Target, an HTH arsR-type domain-containing protein from Streptomyces: MAEDRDEGELLEQPDVADIELVKVLHALGDPTRLHLLGVYASGGRYDCSSERLGVAHLHKSTVSHHMRILRQAGITSTRVVGRNRYVRLRRADLDARFPGLVDTLVRAMKAGDGPAAGS

Starting design, a 67-residue minibinder: DSSEEIAEAAKELIEALAEVVDEDEKEEFQEIVEVFEEVKDNNPILVKAIREYLKQKFPEAIEKVAQ

Co-folded model of the target and the binder:
């Protein structure tokens, strides 16, 4: 029984071979988008409105803009299921293209004083 | 402090770039350094990640300047 089907419409994204390191790094230059990578790197698929994303202080159109940039850079994939948009890190694709990159980013976020609680 | 740390990282990367002999690798390294320069003031966490990633990719060049 095929329980792990990709449901919903996959929004347009670059093929794995077309993912460019420079574009990935540029997209992550924005602190909000780097934060979002860290959230998605913990696993799972998240609705764009999920409060677990830690972006409730941003307007929805701003969140959508960030998600589009991450998708167009090849960092995330987005599936539309009904009215919801579920975003997931393209971990396997990024690992294949840039071995060690995602792990290095996650480590830097944790070691670089990732606690927002300091505010 | 973080601007001094970022400036030191930039010097380290530029010095490491000079140690990369292969032309294709040097061009790739240079593109990454340019991204570093573009994002360094806005995202110090990404700067650290770029530096660590370059250590993985060009370990010999980075080790010569990581004194």
């Amino acid at each position: 029984m095929a329980e792990d089907r990709d449901e919903g419409e996959l929004l347009e994204q670059p093929d794995v071979a077309d993912i460019e390191l420079v574009k990935v790094l540029h997209a992550l230059g924005d602190p909000t988008r780097l934060h979002l990578l860290g959230v998605y790197a913990s696993g799972g698929r998240y609705d764009c409105s999920s409060e677990r994303l830690g972006v409730a202080h941003l307007h929805k159109s701003t969140v959508s803009h960030h998600m589009r940039i991450l998708r167009q850079a090849g960092i995330t994939s987005t599936r539309v299921v009904g009215r919801n948009r579920y975003v997931r890190l393209r971990r396997a694709d990024l690992d294949a293209r840039f071995p060690g990159l995602v792990d290095t980013l996650v480590r830097a976020m944790k070691a670089g004083d990732g606690p927002a609680a300091g505010s | 402090d973080s601007s001094e740390e970022i400036a030191e990282a930039a010097k380290e990367l530029i010095e490491a770039l000079a140690e990369v002999v292969d032309e294709d690798e040097k061009e790739e390294f240079q593109e990454i350094v340019e991204v570093f320069e573009e994002v360094k003031d806005n995202n110090p966490i990404l700067v650290k990640a770029i530096r660590e990633y370059l250590k993985q990719k060009f370990p010999e060049a980075i080790e010569k300047v990581a004194q």

The site is largely helical and hydrophobic. In the starting design, the binder's second helix lays Glu31, Ile32, Val35, Glu38 and Val39 along target Leu21, Val22, Leu25, His26 and Gly29. From the following loop, binder Asn43 hydrogen-bonds to the backbone of target Leu28 and Gly29. The third helix brings Ile45, Leu46, Ala49, Ile50, Tyr53 and Gln56 against a surface that includes target Leu25, Leu28, Leu34 and parts of the stretch from Gly100 to Met109. All structures and binding effects here are computed, not measured.

## Candidate 1: Tyr53Glu

With Tyr53Glu, in the binder's third helix, predicted affinity rises sharply. The tyrosine lies against target Gly100 and Leu101, whereas the glutamate sits against Leu21 and Leu101. Binder Ile45 also gains target Leu105, and binder Gln56 gains a hydrogen bond to the backbone of target Pro99. The glutamate makes no salt bridge, so the benefit may come from better seating of the whole helix. This design becomes the incumbent.

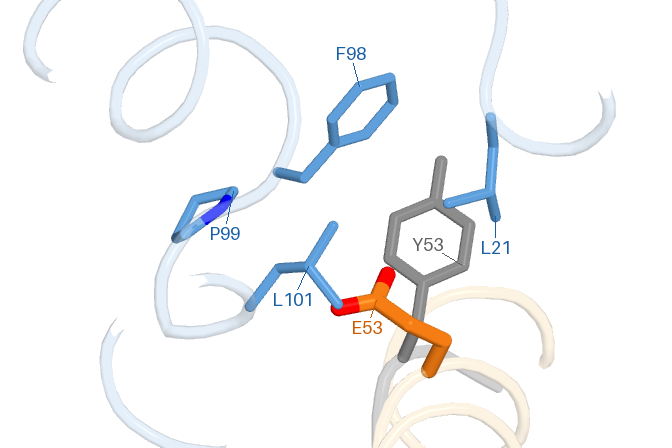
Tyr53Glu, with the old binder laid onto the new pose, shows the old side chain in gray, the new in orange, and target Leu21, Phe98, Pro99 and Leu101 in blue. In every panel, a dashed line is a polar contact in that particular model; only those that persist from model to model count as bonds in the text.

## Candidate 2: Val39Tyr, Ile45Thr, Leu46Phe

Val39Tyr in the second helix joins Ile45Thr and Leu46Phe in the third, and predicted affinity falls steeply. The tyrosine adds a hydrogen bond to the backbone of target His26, and the phenylalanine adds contact with target Gly29. The smaller threonine, however, gives up target Leu105, Asp113 and Gly114. Binder Asn43 and Gln56 lose their bonds to target Leu28 and Pro99, respectively. This candidate alone cannot show which substitution is responsible.

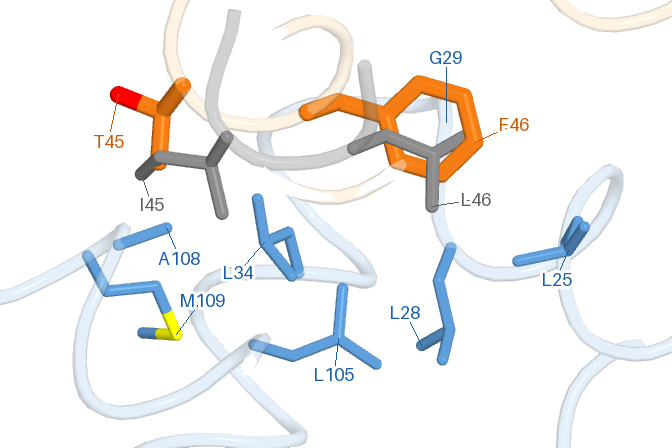
Ile45Thr and Leu46Phe are shown among target Leu25, Leu28, Leu34, Leu105, Ala108 and Met109.

## Candidate 3: Leu46Phe

When Leu46Phe is made alone, predicted affinity falls far below the incumbent's. The leucine rests against target Leu25 and Leu28, while the phenylalanine variant cannot be placed reliably on the target. A rigid ring is probably too bulky for this space, which could account for much of the loss in candidate 2.

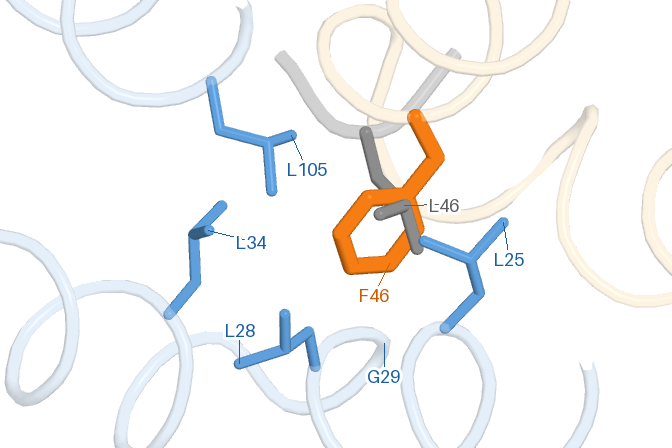
Leu46Phe is shown with target Leu25, Leu28, Gly29, Leu34 and Leu105.

## Candidate 4: Ile45His

Ile45His changes a residue early in the third helix, and predicted affinity falls by a wide margin. The isoleucine touches target Leu34, Leu105, Ala108, Met109, Asp113 and Gly114. Histidine reaches Gly112 and hydrogen-bonds to the Ala108 backbone, but loses Leu105, Asp113 and Gly114. Farther along, binder Glu52 meets target Thr104 and binder Glu53 leaves target Leu101. The new bond apparently cannot repay the cost of putting a polar ring among hydrophobic side chains.

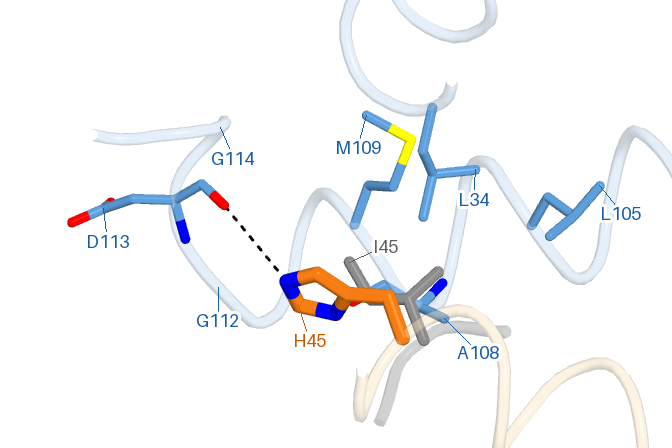
Ile45His is shown with target Leu34, Leu105, Ala108, Met109 and Gly112 to Gly114.

## Candidate 5: Val35Trp, Asn43Ile, Ile45Asn

This candidate combines Val35Trp, Asn43Ile and Ile45Asn. Predicted affinity falls heavily, and no dependable binding mode emerges. In the incumbent, binder Val35 lies on target Leu25 and His26, binder Asn43 bonds to the target backbone, and binder Ile45 covers a hydrophobic patch. Added bulk at the first, a lost amide at the second or added polarity at the third could each be damaging.

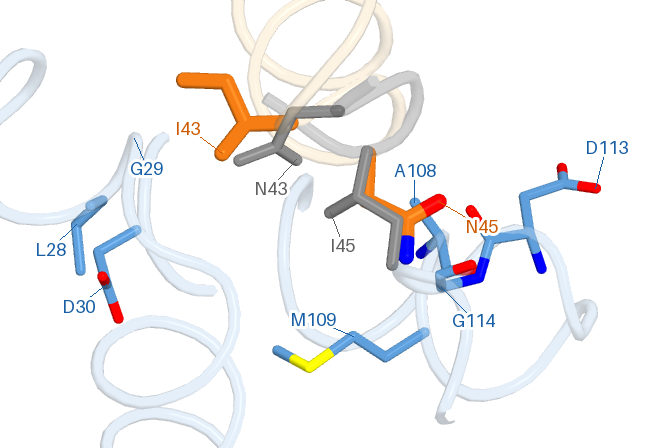
Ile45Asn and Asn43Ile, with the variant laid onto the incumbent's pose, appear beside target Leu28, Gly29, Asp30, Ala108 and Met109.

## Candidate 6: Glu38Asp, Leu46Phe, Ile50Leu

With Glu38Asp, Leu46Phe and Ile50Leu together, predicted affinity falls sharply. The aspartate keeps the hydrogen bond to target His26, and the new leucine keeps contact with target Leu25. The phenylalanine spreads onto target Gly29 and Leu105, while binder Ile45 loses Leu105 and the bonds to the backbone of target Leu28 and Pro99 disappear. Given its effect alone, Leu46Phe is the likeliest cause, perhaps because it displaces its neighbours.

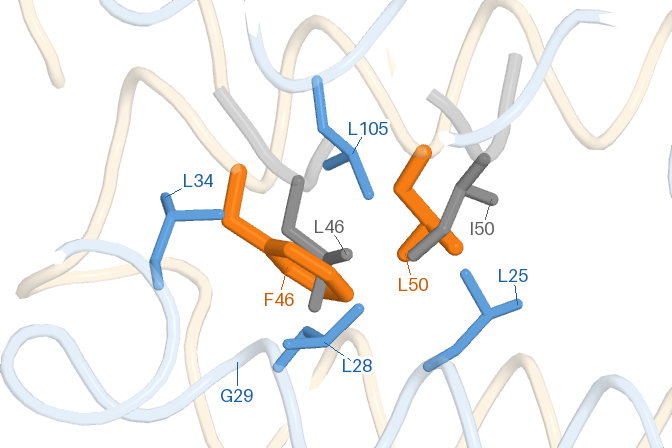
Leu46Phe and Ile50Leu are drawn with target Leu25, Leu28, Gly29, Leu34 and Leu105.

## Candidate 7: Leu46Met, Glu53Tyr, Lys57Arg

Leu46Met, Glu53Tyr and Lys57Arg all alter the third helix, and predicted affinity falls. Methionine keeps the leucine's partners and adds target Leu105, but binder Ile45 loses that residue and binder Ile50 loses target Leu25. Tyrosine touches the same leucines as the glutamate, while arginine does not hold the lysine's contact with target Leu21. Undoing the substitution from candidate 1 plausibly contributes, although the effects are not separated here.

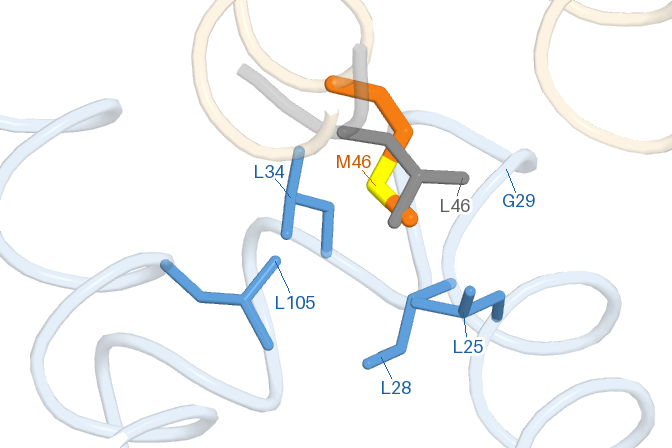
Leu46Met appears beside target Leu25, Leu28, Gly29, Leu34 and Leu105.

## Candidate 8: Glu38Gln, Asn43Leu, Leu46Val

The substitutions are Glu38Gln, Asn43Leu and Leu46Val, and predicted affinity falls relative to the incumbent. Glutamine only grazes target His26, where glutamate makes a hydrogen bond. The loop leucine touches target Gly29, Asp30 and Pro31, but its side chain cannot replace the asparagine's bonds to the backbone. The shorter valine meets target Leu34 instead of Leu25 and Leu28. Any of these exchanges could explain the decline.

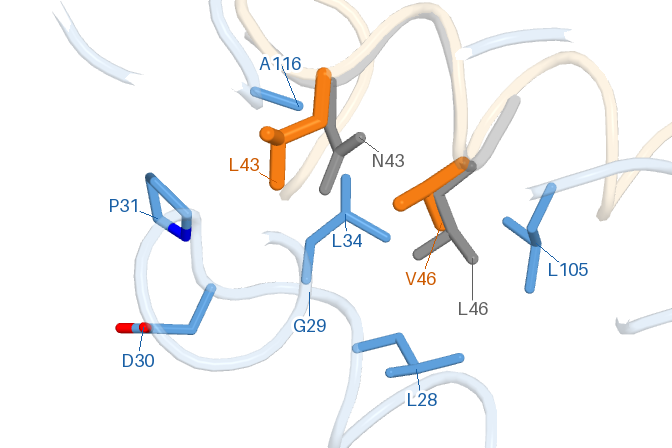
Asn43Leu and Leu46Val are shown with target Leu28, Gly29, Asp30, Pro31 and Leu34.

## Candidate 9: Ile6His, Glu53Phe, Gln56Arg

Ile6His in the first helix accompanies Glu53Phe and Gln56Arg in the third. Predicted affinity falls a long way. Histidine loses a marginal contact with target Asp113, phenylalanine adds target Phe98 and Gly100 to the glutamate's partners, and arginine keeps the bond to the backbone of target Pro99. These contacts do not explain so large a loss, though it agrees with the earlier preference for glutamate over an aromatic ring.

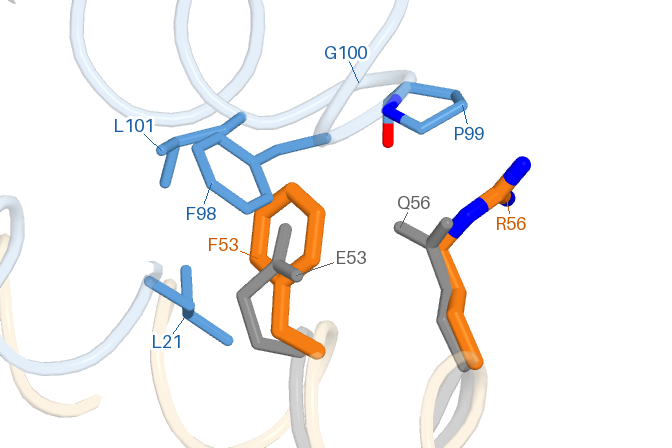
Glu53Phe and Gln56Arg are drawn beside target Leu21 and Phe98 to Leu101.

## Candidate 10: Ile32Trp

Ile32Trp enlarges a side chain in the second helix, and predicted affinity falls steeply. The isoleucine only brushes target Leu21, Val22 and Leu25, yet with tryptophan the binder's placement becomes uncertain. Light contact need not mean spare room: the indole may crowd the target or the binder's own helices.

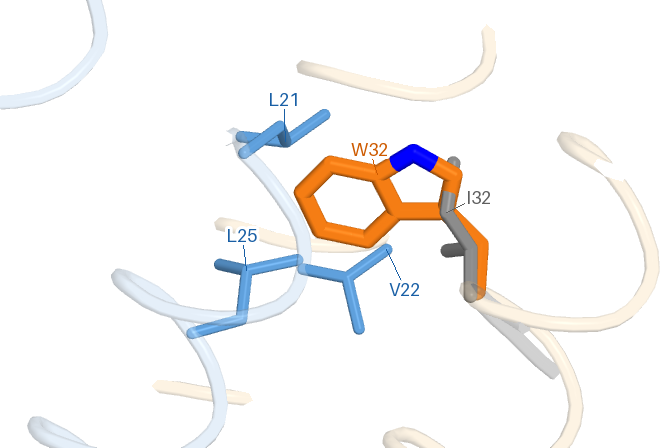
Ile32Trp, with the variant laid onto the incumbent's pose, is shown near target Leu21, Val22 and Leu25.

## Candidate 11: Ile32Val

Ile32Val shortens the same side chain by one carbon. Predicted affinity falls, though less than with tryptophan. Valine still skims target Leu21 and Val22 but no longer reaches Leu25. Since a larger and a smaller residue both lose ground, isoleucine seems close to the size this position needs.

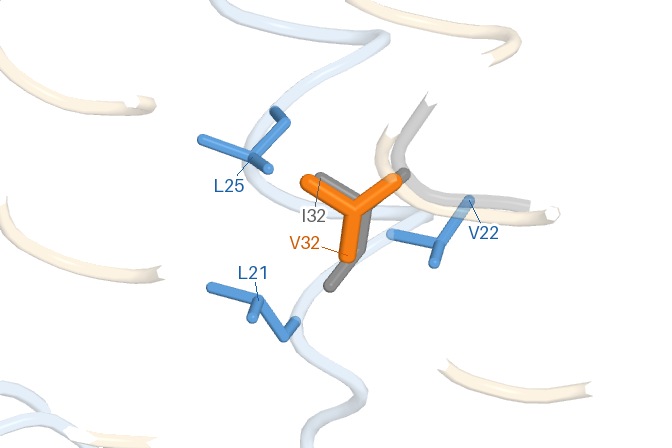
Ile32Val is shown with target Leu21, Val22 and Leu25.

## Candidate 12: Glu53Asp

Glu53Asp keeps the charge while removing a methylene, and predicted affinity falls drastically. Glutamate lies against target Leu21 and Leu101, whereas the aspartate variant has no trustworthy modelled arrangement. Negative charge alone is therefore not enough. Glutamate's longer stem may let it touch the leucines while keeping its carboxylate in water.

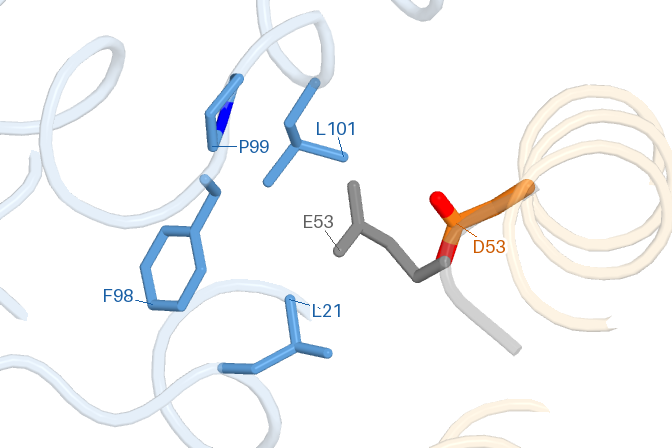
Glu53Asp appears with target Leu21, Phe98, Pro99 and Leu101.

## Candidate 13: Glu53Trp

With Glu53Trp, predicted affinity falls. Tryptophan retains target Leu21 and Leu101, adds Phe98, Gly100 and Thr104, and hydrogen-bonds to the Pro99 backbone. Meanwhile binder Gln56 loses its own bond to target Pro99, and binder Ile45 loses target Leu105. Those are the contacts that arrive with glutamate in candidate 1, suggesting that the ring gains local contact at the expense of the rest of the helix.

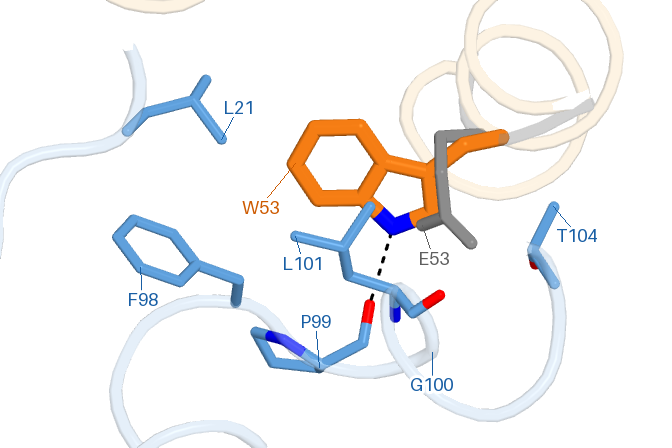
Glu53Trp, with the old binder laid onto the new pose, is drawn among target Leu21, Phe98 to Leu101 and Thr104.

## Candidate 14: Ile45Leu, Lys48His, Lys57Ile

The third helix takes Ile45Leu, Lys48His and Lys57Ile, and predicted affinity falls greatly. Leucine keeps target Leu34, Ala108 and Met109 but misses Leu105, Asp113 and Gly114. Histidine trades the lysine's salt bridge with target Asp113 for faint contact with Thr104 and Ala108. Binder residue 57 still touches target Leu21, but binder Glu53 no longer does. Altered branching at position 45 and the lost charge pair are both plausible causes.

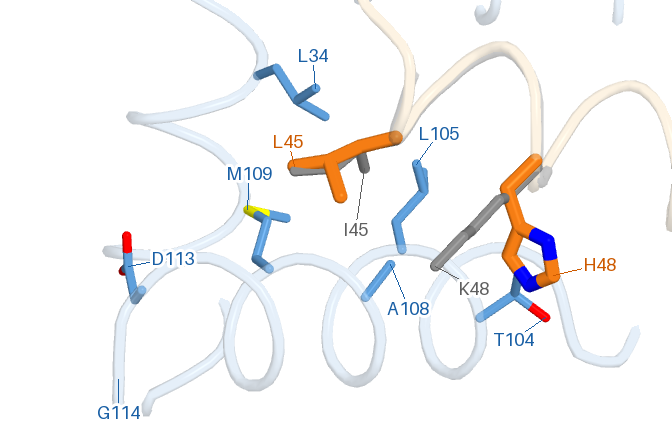
Ile45Leu and Lys48His are shown with target Leu34, Thr104, Leu105, Ala108, Met109 and Asp113.

## Candidate 15: Glu31Leu

Glu31Leu, in the second helix, leaves predicted affinity essentially unchanged. Both side chains lie against target Val22, so this contact appears to need neither a charge nor a fully hydrophobic residue. The incumbent stays, still carrying only Tyr53Glu.

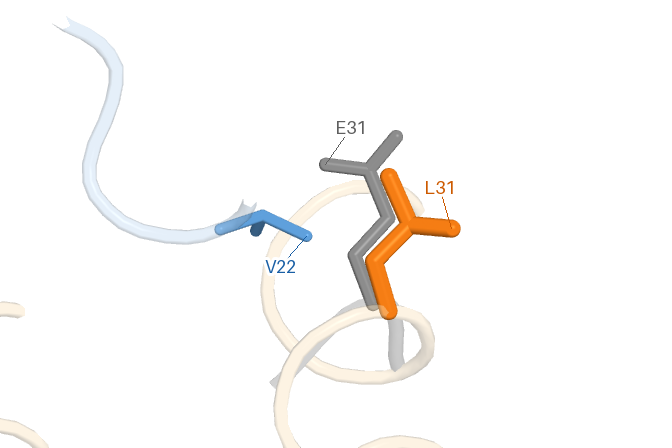
Glu31Leu is drawn next to target Val22.

## Candidate 16: Asn43His

After Asn43His in the binder's loop, predicted affinity falls sharply. Histidine touches target Gly29 but makes none of the asparagine's bonds to the Leu28 and Gly29 backbone. Other contacts move too: binder Val35 exchanges target His26 for Val22, and binder Glu53 and Gln56 lose target Leu101 and Pro99, respectively. Histidine can hydrogen-bond in principle, so the reach and geometry of the small amide probably matter.

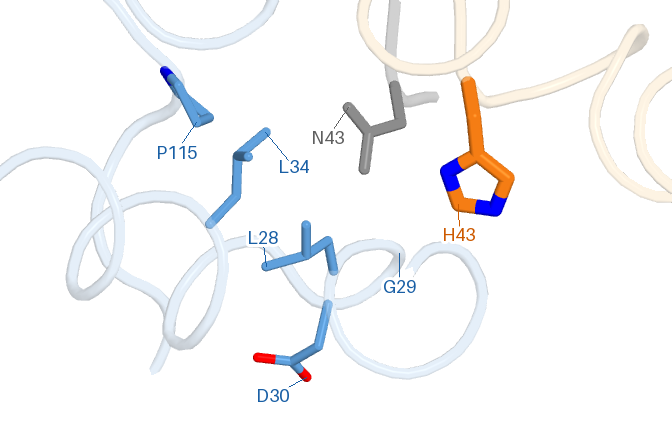
Asn43His is shown with target Leu28, Gly29, Asp30, Leu34 and Pro115.

## Candidate 17: Glu31Gln, Val39Tyr, Lys57Arg

With Glu31Gln, Val39Tyr and Lys57Arg together, predicted affinity rises. Where valine scarcely reaches target Gly29, tyrosine rests on His26 and Gly29 and hydrogen-bonds to both the backbone and the side chain of His26. Glutamine loosens the contact with target Val22, and arginine keeps the lysine's contact with target Leu21.

The contacts point to the tyrosine as the likeliest contributor, but no candidate isolates it. It also appears in candidate 2, where Leu46Phe and Ile45Thr may mask any benefit. All three substitutions pass into the incumbent.

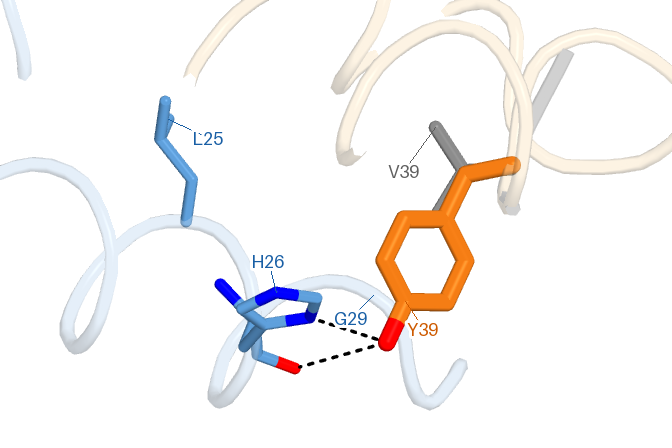
Val39Tyr is shown with target Leu25, His26 and Gly29.

## The resulting design

Candidate 17 is the best design overall, carrying Glu31Gln, Val39Tyr, Tyr53Glu and Lys57Arg. Its predicted affinity is far above that of the starting design, and its interface is modelled with confidence.

Final sequence: DSSEEIAEAAKELIEALAEVVDEDEKEEFQQIVEVFEEYKDNNPILVKAIREELKQRFPEAIEKVAQ

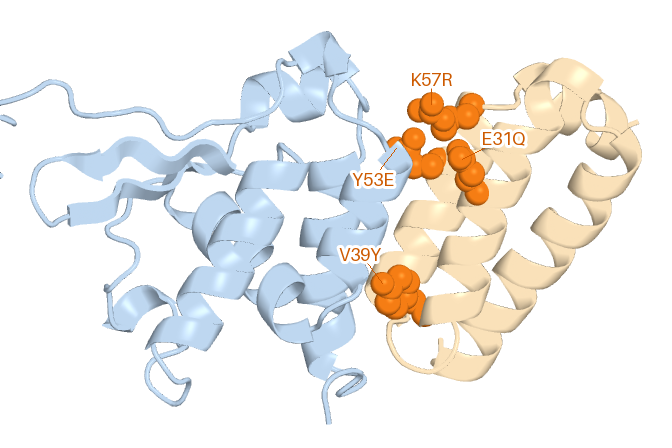
The whole final complex is shown with the target in pale blue, the binder in pale orange, and the side chains of Glu31Gln, Val39Tyr, Tyr53Glu and Lys57Arg as orange spheres.

## What this target wants from a binder

The predictions favor a core of closely fitted aliphatic side chains. Binder Ile45 covers target Leu34, Leu105, Ala108 and Met109, binder Leu46 meets target Leu25 and Leu28, and binder Ile32 sits against target Leu21. Binder Val35, Ala49 and Ile50 complete this surface, although none is varied alone.

Around that core, they favor polar groups with the reach to bond to the target's backbone: binder Asn43 to target Leu28 and Gly29 and, on less direct evidence, binder Tyr39 to target His26 and binder Gln56 to target Pro99. Binder position 53 does best with glutamate, ahead of the shorter aspartate and the aromatic residues tried. Position 31 appears tolerant, position 57 accommodates lysine or arginine, and binder Lys48 may be worth keeping for its ability to pair with target Asp113.

The predictions disfavor phenylalanine at binder position 46, histidine at 43 or 45, and either tryptophan or valine at 32. Every other replacement at 43, 45 or 46 also comes with lower predicted affinity, though only in combinations. Extra contacts from a larger side chain are a poor guide on their own: the designs predicted to bind best keep binder Ile45 on target Leu105 and preserve the hydrogen bonds to the target's backbone.